Changes to an antibody Fv designed against SdhE

The target is FAD assembly factor SdhE from Cardiobacteriaceae: MNPRLAWLSRRGIKELDIVLQSYLQDDYADAPPAEQQAFASLLEYQDPDILDRLFHGVEDSNAQIAALVVRLRGR

Starting Fv, numbered sequentially along each chain: VH: QVELVQSGAEVKKPGESLKISCKGSGYTSTNYIIGWVRQAPGKGLEWMGEINLGNLDAEYSPSFQGQVTISADKSISTAYLQWSSLKASDTAMYYCARYNLAYDALQYWGQGTLVTVSS VL: DIALTQPASVSGSPGQSITISCTGTSSDGGGFSYVSWYQQHPGKAPKLMIYEDSNRPSGVSNRFSGSKSGNTASLTISGLQAEDEADYYCSSSPTIIILEVFGGGTKLTVL

A model of the two together, with the target as the first chain:
């Protein structure tokens, strides 16, 4: 596991930590490069923005991030 | 486009303090990792440490632990490298660089800050 | 401690291929993760040429290729051009902690 991705996946918010860390542990390594890049980009968002996309129905304008968010919601 | 702009060159004497800066722009996110890399005149690159702007935690190379302080001001997208008491051996070029997290590599580099410490 | 060893210099003629090696050693027997390669022209900041052993960032010529076998990574530059004359650094980290290590650098001369 990439220790810097793990570092940025620890947000200190239970809902985010569950979704982000489980994706990194279980799915990231086997994901296509575009999805890996989308995950890395999502981690650079502030916590409210990640929460909005995952739990509050906000759609991201970036198509690759939007597709990743759909996969994250289905976990 | 990601851009890192560092503060200007410094000429200091041994024992003086110094804080140099690395300001990021060209993006809206504030949660990324900035590393600091030293290059003494005519020498190779040395990773000094890095800071996670998401939580403001810094990690240091064992060679630089206790020798410098890495910090940041998230509100202005700026990372800092700081000495409390400069030594002549601190004379070097100092680069900041941003990781591309998917690459786990330093993709975006500042222009460098030359620090000269002499009596 | 983790160290990456590179030859101090390599040289080649225009049009030839050259390879720069980067060999990892560790006093505690720890593993290296992926290797990255950086190019640095005099007076300029380093440029990322290879990440994850063999991948090129967008905008890097396909004349640059990377590989790794065991504890040795290699950067190969085919079709040497005068502009390739620069210093080249490998980098890597341990697999379990946040740390980055650079090799000592290799000066490439194009003759």
């Amino acid at each position: 596991m990439n220790p810097r991705l793990a570092w940025l996946s620890r947000r200190g918010i239970k809902e985010l930590d569950i979704v982000l860390q489980s994706y990194l542990q279980d799915d990231y390594a086997d994901a296509p490069p575009a999805e890996q890049q989308a995950f890395a980009s999502l981690l650079e968002y502030q916590d409210p923005d990640i929460l909005d996309r995952l739990f509050h129905g906000v759609e991201d304008s970036n198509a690759q991030i939007a597709a990743l968010v759909v996969r994250l919601r289905g976990r | 486009q990601v851009e890192l702009v560092q503060s200007g060159a410094e000429v200091k004497k041994p024992g003086e303090s110094l804080k140099i800066s690395c300001k990021g722009s060209g993006y809206t996110s504030t949660n990324y990792i900035i590393g600091w890399v030293r290059q003494a005149p005519g020498k190779g690159l040395e990773w000094m440490g890095e800071i996670n702007l998401g939580n403001l935690d810094a990690e240091y190379s064992p060679s630089f632990q206790g020798q410098v302080t890495i910090s940041a001001d998230k509100s202005i997208s700026t990372a800092y490298l700081q000495w409390s008491s400069l030594k002549a051996s601190d004379t070097a070029m100092y680069y900041c660089a941003r990781y591309n997290l998917a690459y786990d590599a330093l993709q975006y580099w500042g222009q460098g800050t030359l620090v000269t410490v002499s009596s | 401690d983790i160290a990456l060893t590179q030859p101090a210099s390599v040289s080649g003629s225009p049009g030839q291929s050259i390879t720069i090696s980067c060999t990892g050693t560790s006093s505690d027997g720890g593993g290296f993760s992926y290797v990255s390669w950086y190019q640095q022209h005099p007076g300029k900041a380093p440029k990322l040429m290879i990440y994850e052993d063999s991948n090129r960032p967008s905008g890097v010529s396909n004349r640059f290729s990377g590989s790794k076998s065991g504890n040795t990574a290699s950067l190969t530059i085919s079709g040497l051009q005068a502009e390739d004359e620069a210093d080249y650094y490998c980098s890597s980290s341990p697999t379990i902690i946040i740390l980055e290590v650079f090799g000592g650098g290799t000066k490439l001369t194009v003759l």

All structures here are predicted, and each outcome comes from comparing computed interfaces rather than from measurement.

Mutant 1, heavy-chain N31S+D57N+N100R, versus the starting baseline: the mutant is predicted to bind more weakly. Heavy-chain Asn31 hydrogen-bonds to the backbones of target Glu44 and Tyr45, whereas serine only grazes target Arg11 and Leu43. Heavy-chain Asn57 stays against target Trp7, and the new arginine forms a salt bridge with target Glu44. That bridge may not make up for the lost hydrogen bonds.

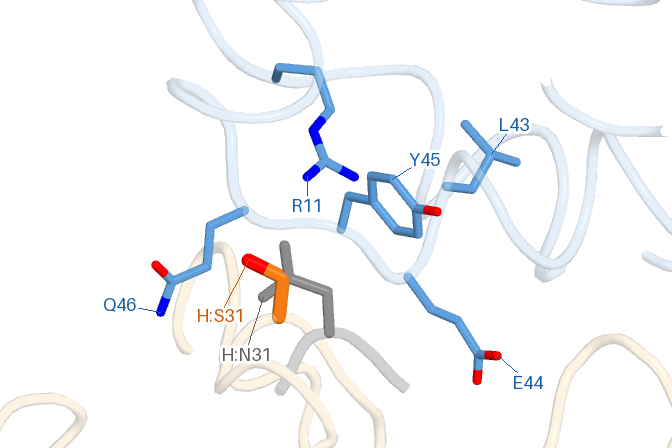
Heavy-chain N31S, old side chain gray and new orange, with target Arg11, Leu43, Glu44, Tyr45 and Gln46 in blue. These views use one predicted model apiece and draw its polar contacts as dashes; the text goes by what most predictions agree on, which may be fewer bonds.

Mutant 2 is heavy-chain T30Y + light-chain L99M. As far as predicted binding goes, the pair is beneficial. Heavy-chain Thr30 in CDR-H1 hardly reaches the target, while tyrosine rests on target Gln46 and makes a backbone-to-backbone hydrogen bond with Glu44. Light-chain Met99 turns a marginal contact with target Arg4 into a backbone hydrogen bond. Both gains involve backbone, suggesting better-seated loops. This becomes the baseline.

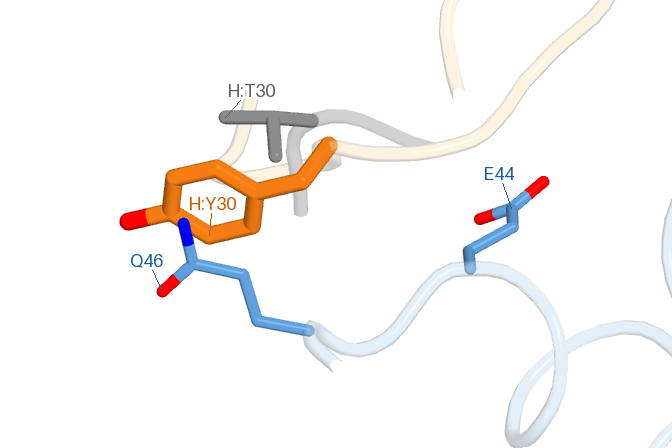
Heavy-chain T30Y with target Glu44 and Gln46.

Introduce heavy-chain Y30N+E50Q+N52L, mutant 3, and what you get is a large decline in predicted binding. Heavy-chain Glu50 in CDR-H2 forms a salt bridge with target Arg4, which uncharged glutamine reduces to a hydrogen bond. Heavy-chain Asn30 loses the backbone bond to target Glu44. The leucine reaches target Leu8 as well as Trp7, but the extra packing apparently cannot cover the polar losses.

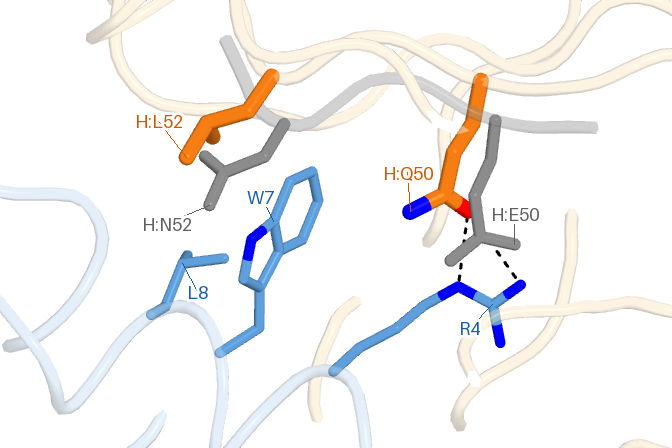
Heavy-chain E50Q+N52L with target Arg4, Trp7 and Leu8.

Mutant 4, heavy-chain Y30S+N52S, versus the baseline: modelled binding is much weaker. Heavy-chain Ser30 hydrogen-bonds to target Gln46 but gives up the backbone bond to Glu44, and light-chain Met99 loses its bond to target Arg4. Heavy-chain Ser52 lies against target Trp7, as asparagine does. The lost bonds are a plausible cause, though the two serines cannot be judged separately.

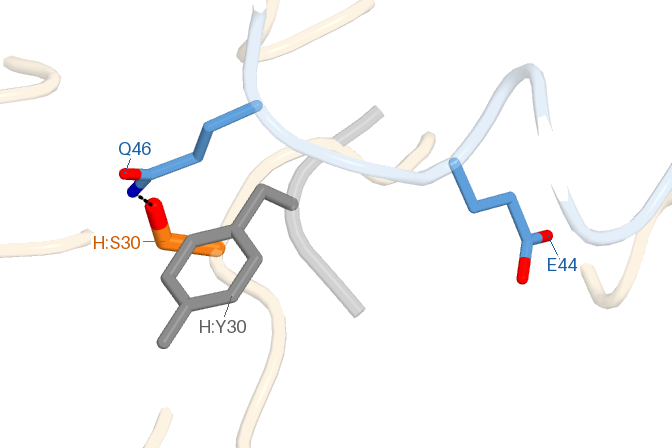
Heavy-chain Y30S with target Glu44 and Gln46.

Mutant 5 is heavy-chain I33F+E50W. For predicted binding, it is strongly detrimental. Phenylalanine meets the same target residues as isoleucine: Arg4, Trp7 and Leu8. Heavy-chain Trp50 loses the salt bridge to target Arg4 and, despite its size, only brushes that residue and Trp7. The missing charge is a likely cost, and two added rings may also crowd the site.

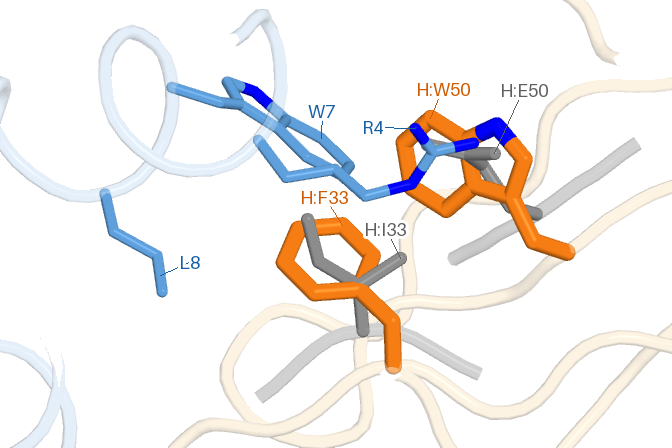
Heavy-chain I33F+E50W with target Arg4, Trp7 and Leu8.

Introduce heavy-chain Y30T+A58T+Y99F, mutant 6, and predicted binding declines. Returning to heavy-chain Thr30 gives up the backbone bond to target Glu44 and the packing against Gln46. Heavy-chain Phe99 stays on target Arg4 but, lacking a hydroxyl, makes no hydrogen bond to it. Heavy-chain position 58 remains at the fringe of target Trp7. Light-chain Met99 also loses its bond to target Arg4, so several losses may contribute.

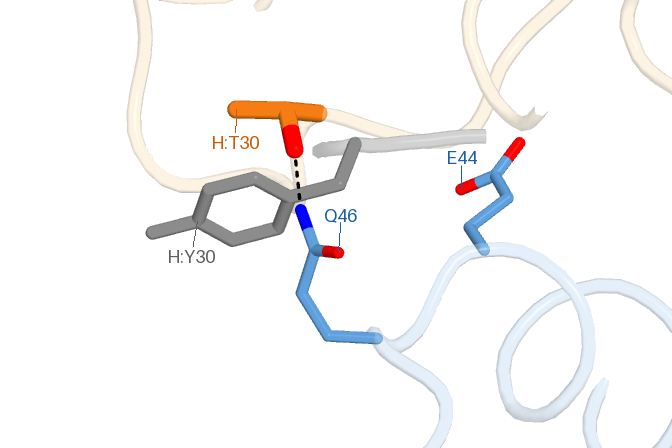
Heavy-chain Y30T with target Glu44 and Gln46.

Mutant 7, heavy-chain N52M + light-chain E100W, versus the baseline: it is expected to bind far more weakly. Light-chain Glu100 in CDR-L3 is another acidic partner of target Arg4. Tryptophan can lie against that arginine but cannot pair with its charge. The methionine keeps contact with target Trp7 and adds Leu8, so again new packing seems a poor exchange for a salt bridge.

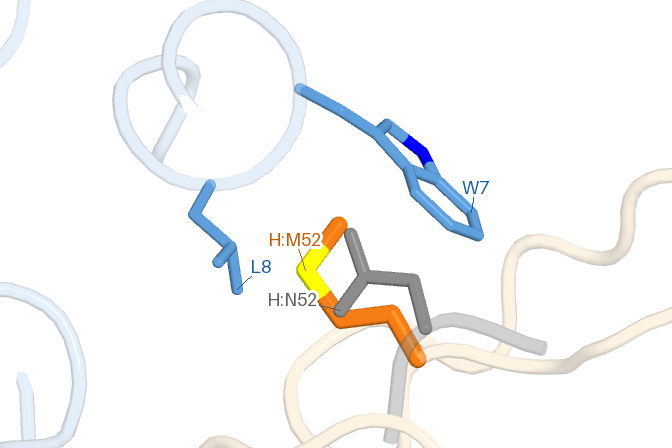
Heavy-chain N52M with target Trp7 and Leu8.

Mutant 8 is heavy-chain D57E+Y99F+L101I. As far as computed binding goes, the set is beneficial. In CDR-H3, the baseline's heavy-chain Leu101 packs only against target Leu8, while isoleucine, branched nearer the backbone, fits against Arg4, Leu5, Leu8 and Ala40, a largely nonpolar helical patch. The longer heavy-chain Glu57 adds a hydrogen bond to target Trp7. These gains plausibly outweigh the hydrogen bond to target Arg4 that phenylalanine gives up. All three changes enter the baseline.

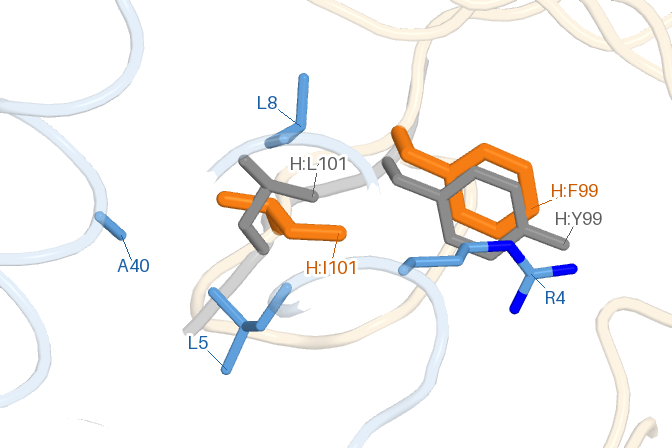
Heavy-chain L101I+Y99F with target Arg4, Leu5, Leu8 and Ala40.

Introduce heavy-chain I51W + light-chain I97K, mutant 9, and what you get is a steep fall in predicted binding. Before and after, the heavy-chain position only skims target Trp7 and the light-chain position only skims target Pro3. The contacts do not explain the result, although added bulk or charge could disturb the antibody's own loops.

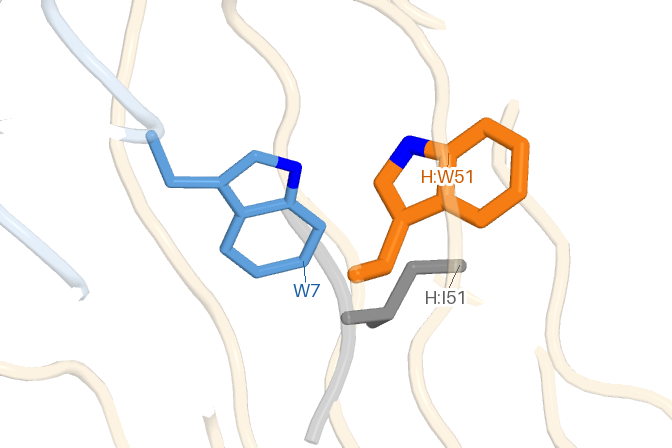
Heavy-chain I51W with target Trp7.

Mutant 10, heavy-chain N31S+I101F, versus the baseline: predicted binding is far weaker. The asparagine being replaced bonds to the backbones of target Glu44 and Tyr45, and the isoleucine fills the patch around target Leu5 and Leu8. The mutant cannot be placed reliably on the target, so its new contacts are unknown.

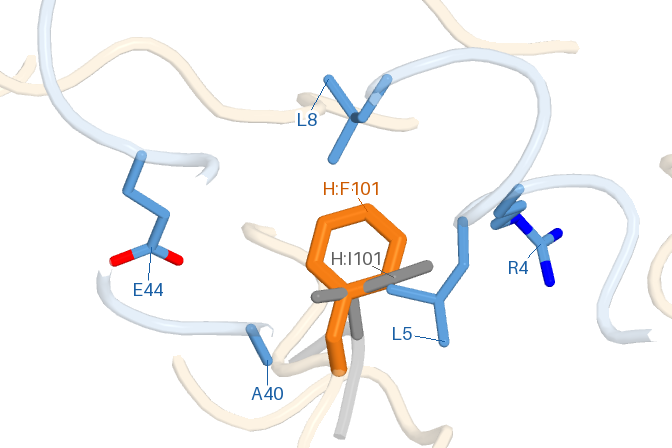
Heavy-chain I101F with target Arg4, Leu5, Leu8, Ala40 and Glu44.

Mutant 11 is heavy-chain Y30S+F99W. In terms of modelled binding, it is about neutral. This time heavy-chain Ser30 keeps both the backbone bond to target Glu44 and the packing on Gln46, suggesting that loop placement matters more than the tyrosine ring. Tryptophan takes over phenylalanine's contact with target Arg4, while heavy-chain Asp104 loses its salt bridge to that residue. The baseline stays.

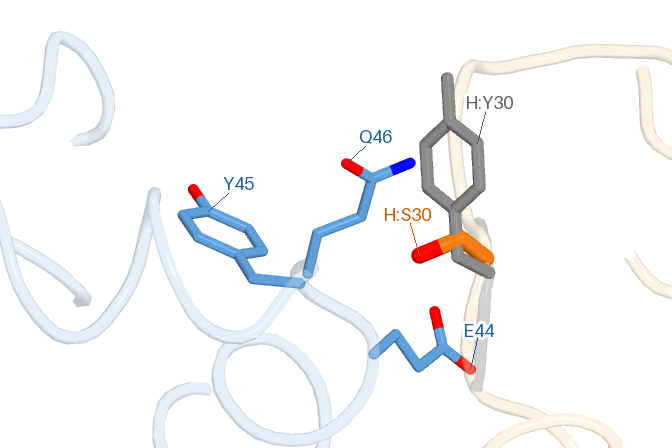
Heavy-chain Y30S with target Glu44, Tyr45 and Gln46.

Introduce heavy-chain Y32L+N55S + light-chain I97V, mutant 12, and expected binding drops sharply. Heavy-chain position 32 shifts its faint contact from target Leu8 to Glu44. The serine and valine remain as peripheral to target Trp7 and Pro3, respectively, as the residues they replace. Nothing in these contacts accounts for so large a drop.

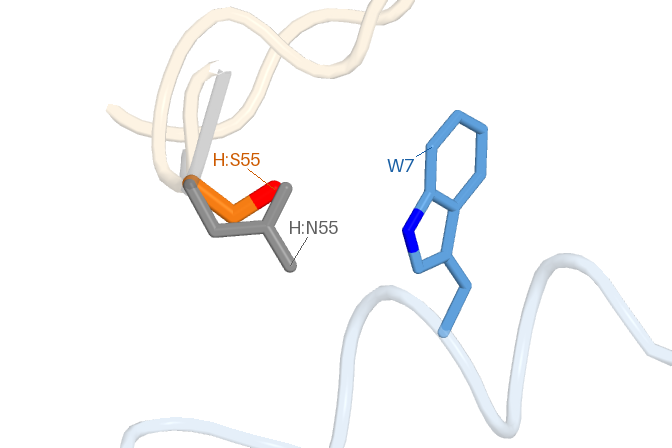
Heavy-chain N55S with target Trp7.

Mutant 13, heavy-chain Y30E+E57D, versus the baseline: it is predicted to bind more weakly. Heavy-chain Asp57 keeps the hydrogen bond and packing with target Trp7, so that bond does not require glutamate's length. Heavy-chain Glu30 loses the backbone bond to target Glu44 and the packing on Gln46. It is the likelier cause, perhaps aggravated by placing one acid near another.

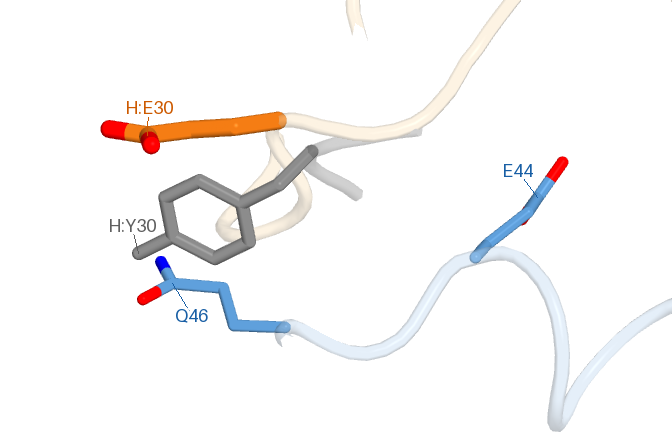
Heavy-chain Y30E with target Glu44 and Gln46.

Mutant 14 is heavy-chain Y30I+E50M + light-chain I97W. As far as predicted binding goes, it is highly detrimental. Heavy-chain Met50 preserves the packing on target Arg4 and Trp7 but not the salt bridge, which again points to a need for charge. Heavy-chain Ile30 touches target Gln46 without bonding to Glu44, and light-chain Trp97 has no lasting target contact. Any of the three may contribute.

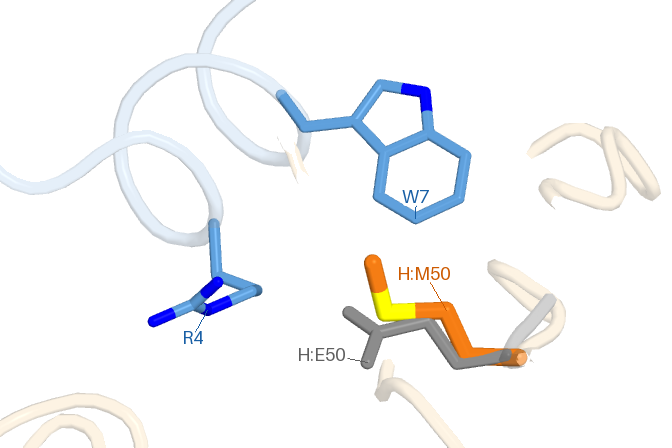
Heavy-chain E50M with target Arg4 and Trp7.

Introduce heavy-chain E57I + light-chain I98T, mutant 15, and the result is a large loss of computed binding. Heavy-chain Ile57 still sits against target Trp7, but its side chain cannot hydrogen-bond. Light-chain Ile98 covers target Pro3 and Trp7, whereas the smaller, more polar threonine meets Pro3 and Arg4. Both changes take an interaction away from target Trp7, which may explain the loss.

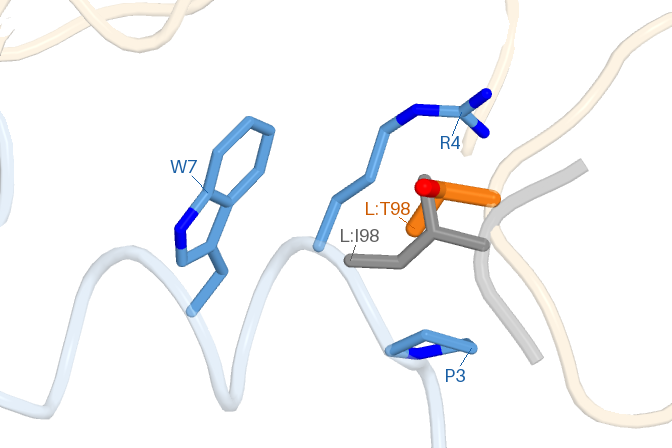
Light-chain I98T with target Pro3, Arg4 and Trp7.

Mutant 16, heavy-chain L53M + light-chain G31R, versus the baseline: it is predicted to bind more tightly. Neither position, in CDR-H2 and CDR-L1 respectively, holds a consistent contact with the target before or after. An indirect effect on loop shape or charge is possible, but the contacts offer no explanation. Both changes are kept.

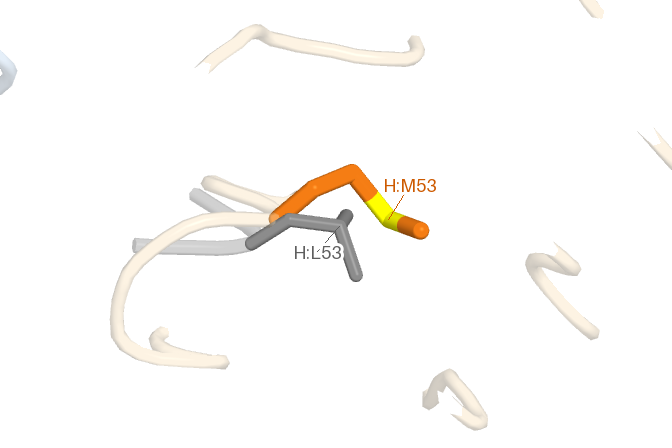
Heavy-chain L53M, with no target residue near enough to be drawn.

Mutant 16 is the best design overall, with predicted binding far better than at the start. It carries heavy-chain T30Y+L53M+D57E+Y99F+L101I and light-chain G31R+L99M.

Final sequence: VH: QVELVQSGAEVKKPGESLKISCKGSGYTSYNYIIGWVRQAPGKGLEWMGEINMGNLEAEYSPSFQGQVTISADKSISTAYLQWSSLKASDTAMYYCARFNIAYDALQYWGQGTLVTVSS VL: DIALTQPASVSGSPGQSITISCTGTSSDGGRFSYVSWYQQHPGKAPKLMIYEDSNRPSGVSNRFSGSKSGNTASLTISGLQAEDEADYYCSSSPTIIIMEVFGGGTKLTVL

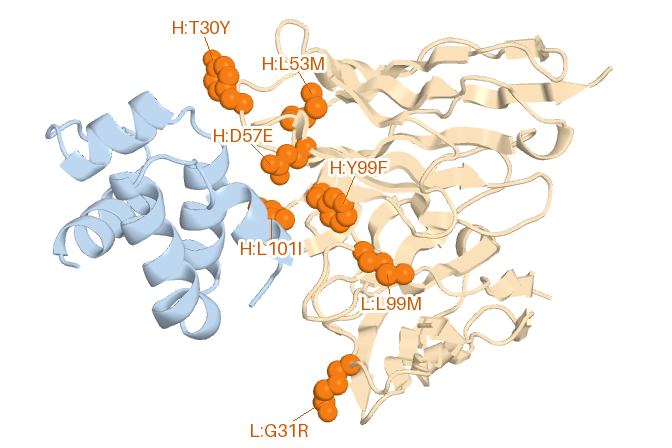
The final complex, target pale blue and binder pale orange, with side chains that differ from the start as orange spheres.

The predictions favor a binder that surrounds target Arg4 with acids, particularly heavy-chain Glu50 and light-chain Glu100. The bridge from heavy-chain Asp104 looks more dispensable, and an aromatic ring at heavy-chain position 99 can pack on the arginine without a hydroxyl. At target Trp7, they favor nonpolar cover from heavy-chain Ile33 and light-chain Ile98, asparagine at heavy-chain position 52, and a hydrogen-bond acceptor such as heavy-chain Glu57. The target patch of Leu5, Leu8 and Ala40 appears to suit a branched aliphatic side chain, as in heavy-chain Ile101.

Along target Glu44 to Gln46, the predictions favor backbone hydrogen bonds from heavy-chain Tyr30 and Asn31, beside the salt bridge from heavy-chain Arg98 to target Glu44. They argue against loosening this loop, trading the key acids for neutral or bulky residues, or assuming that a position with little target contact is free to vary. Because every mutant combines changes, each of these preferences remains an inference.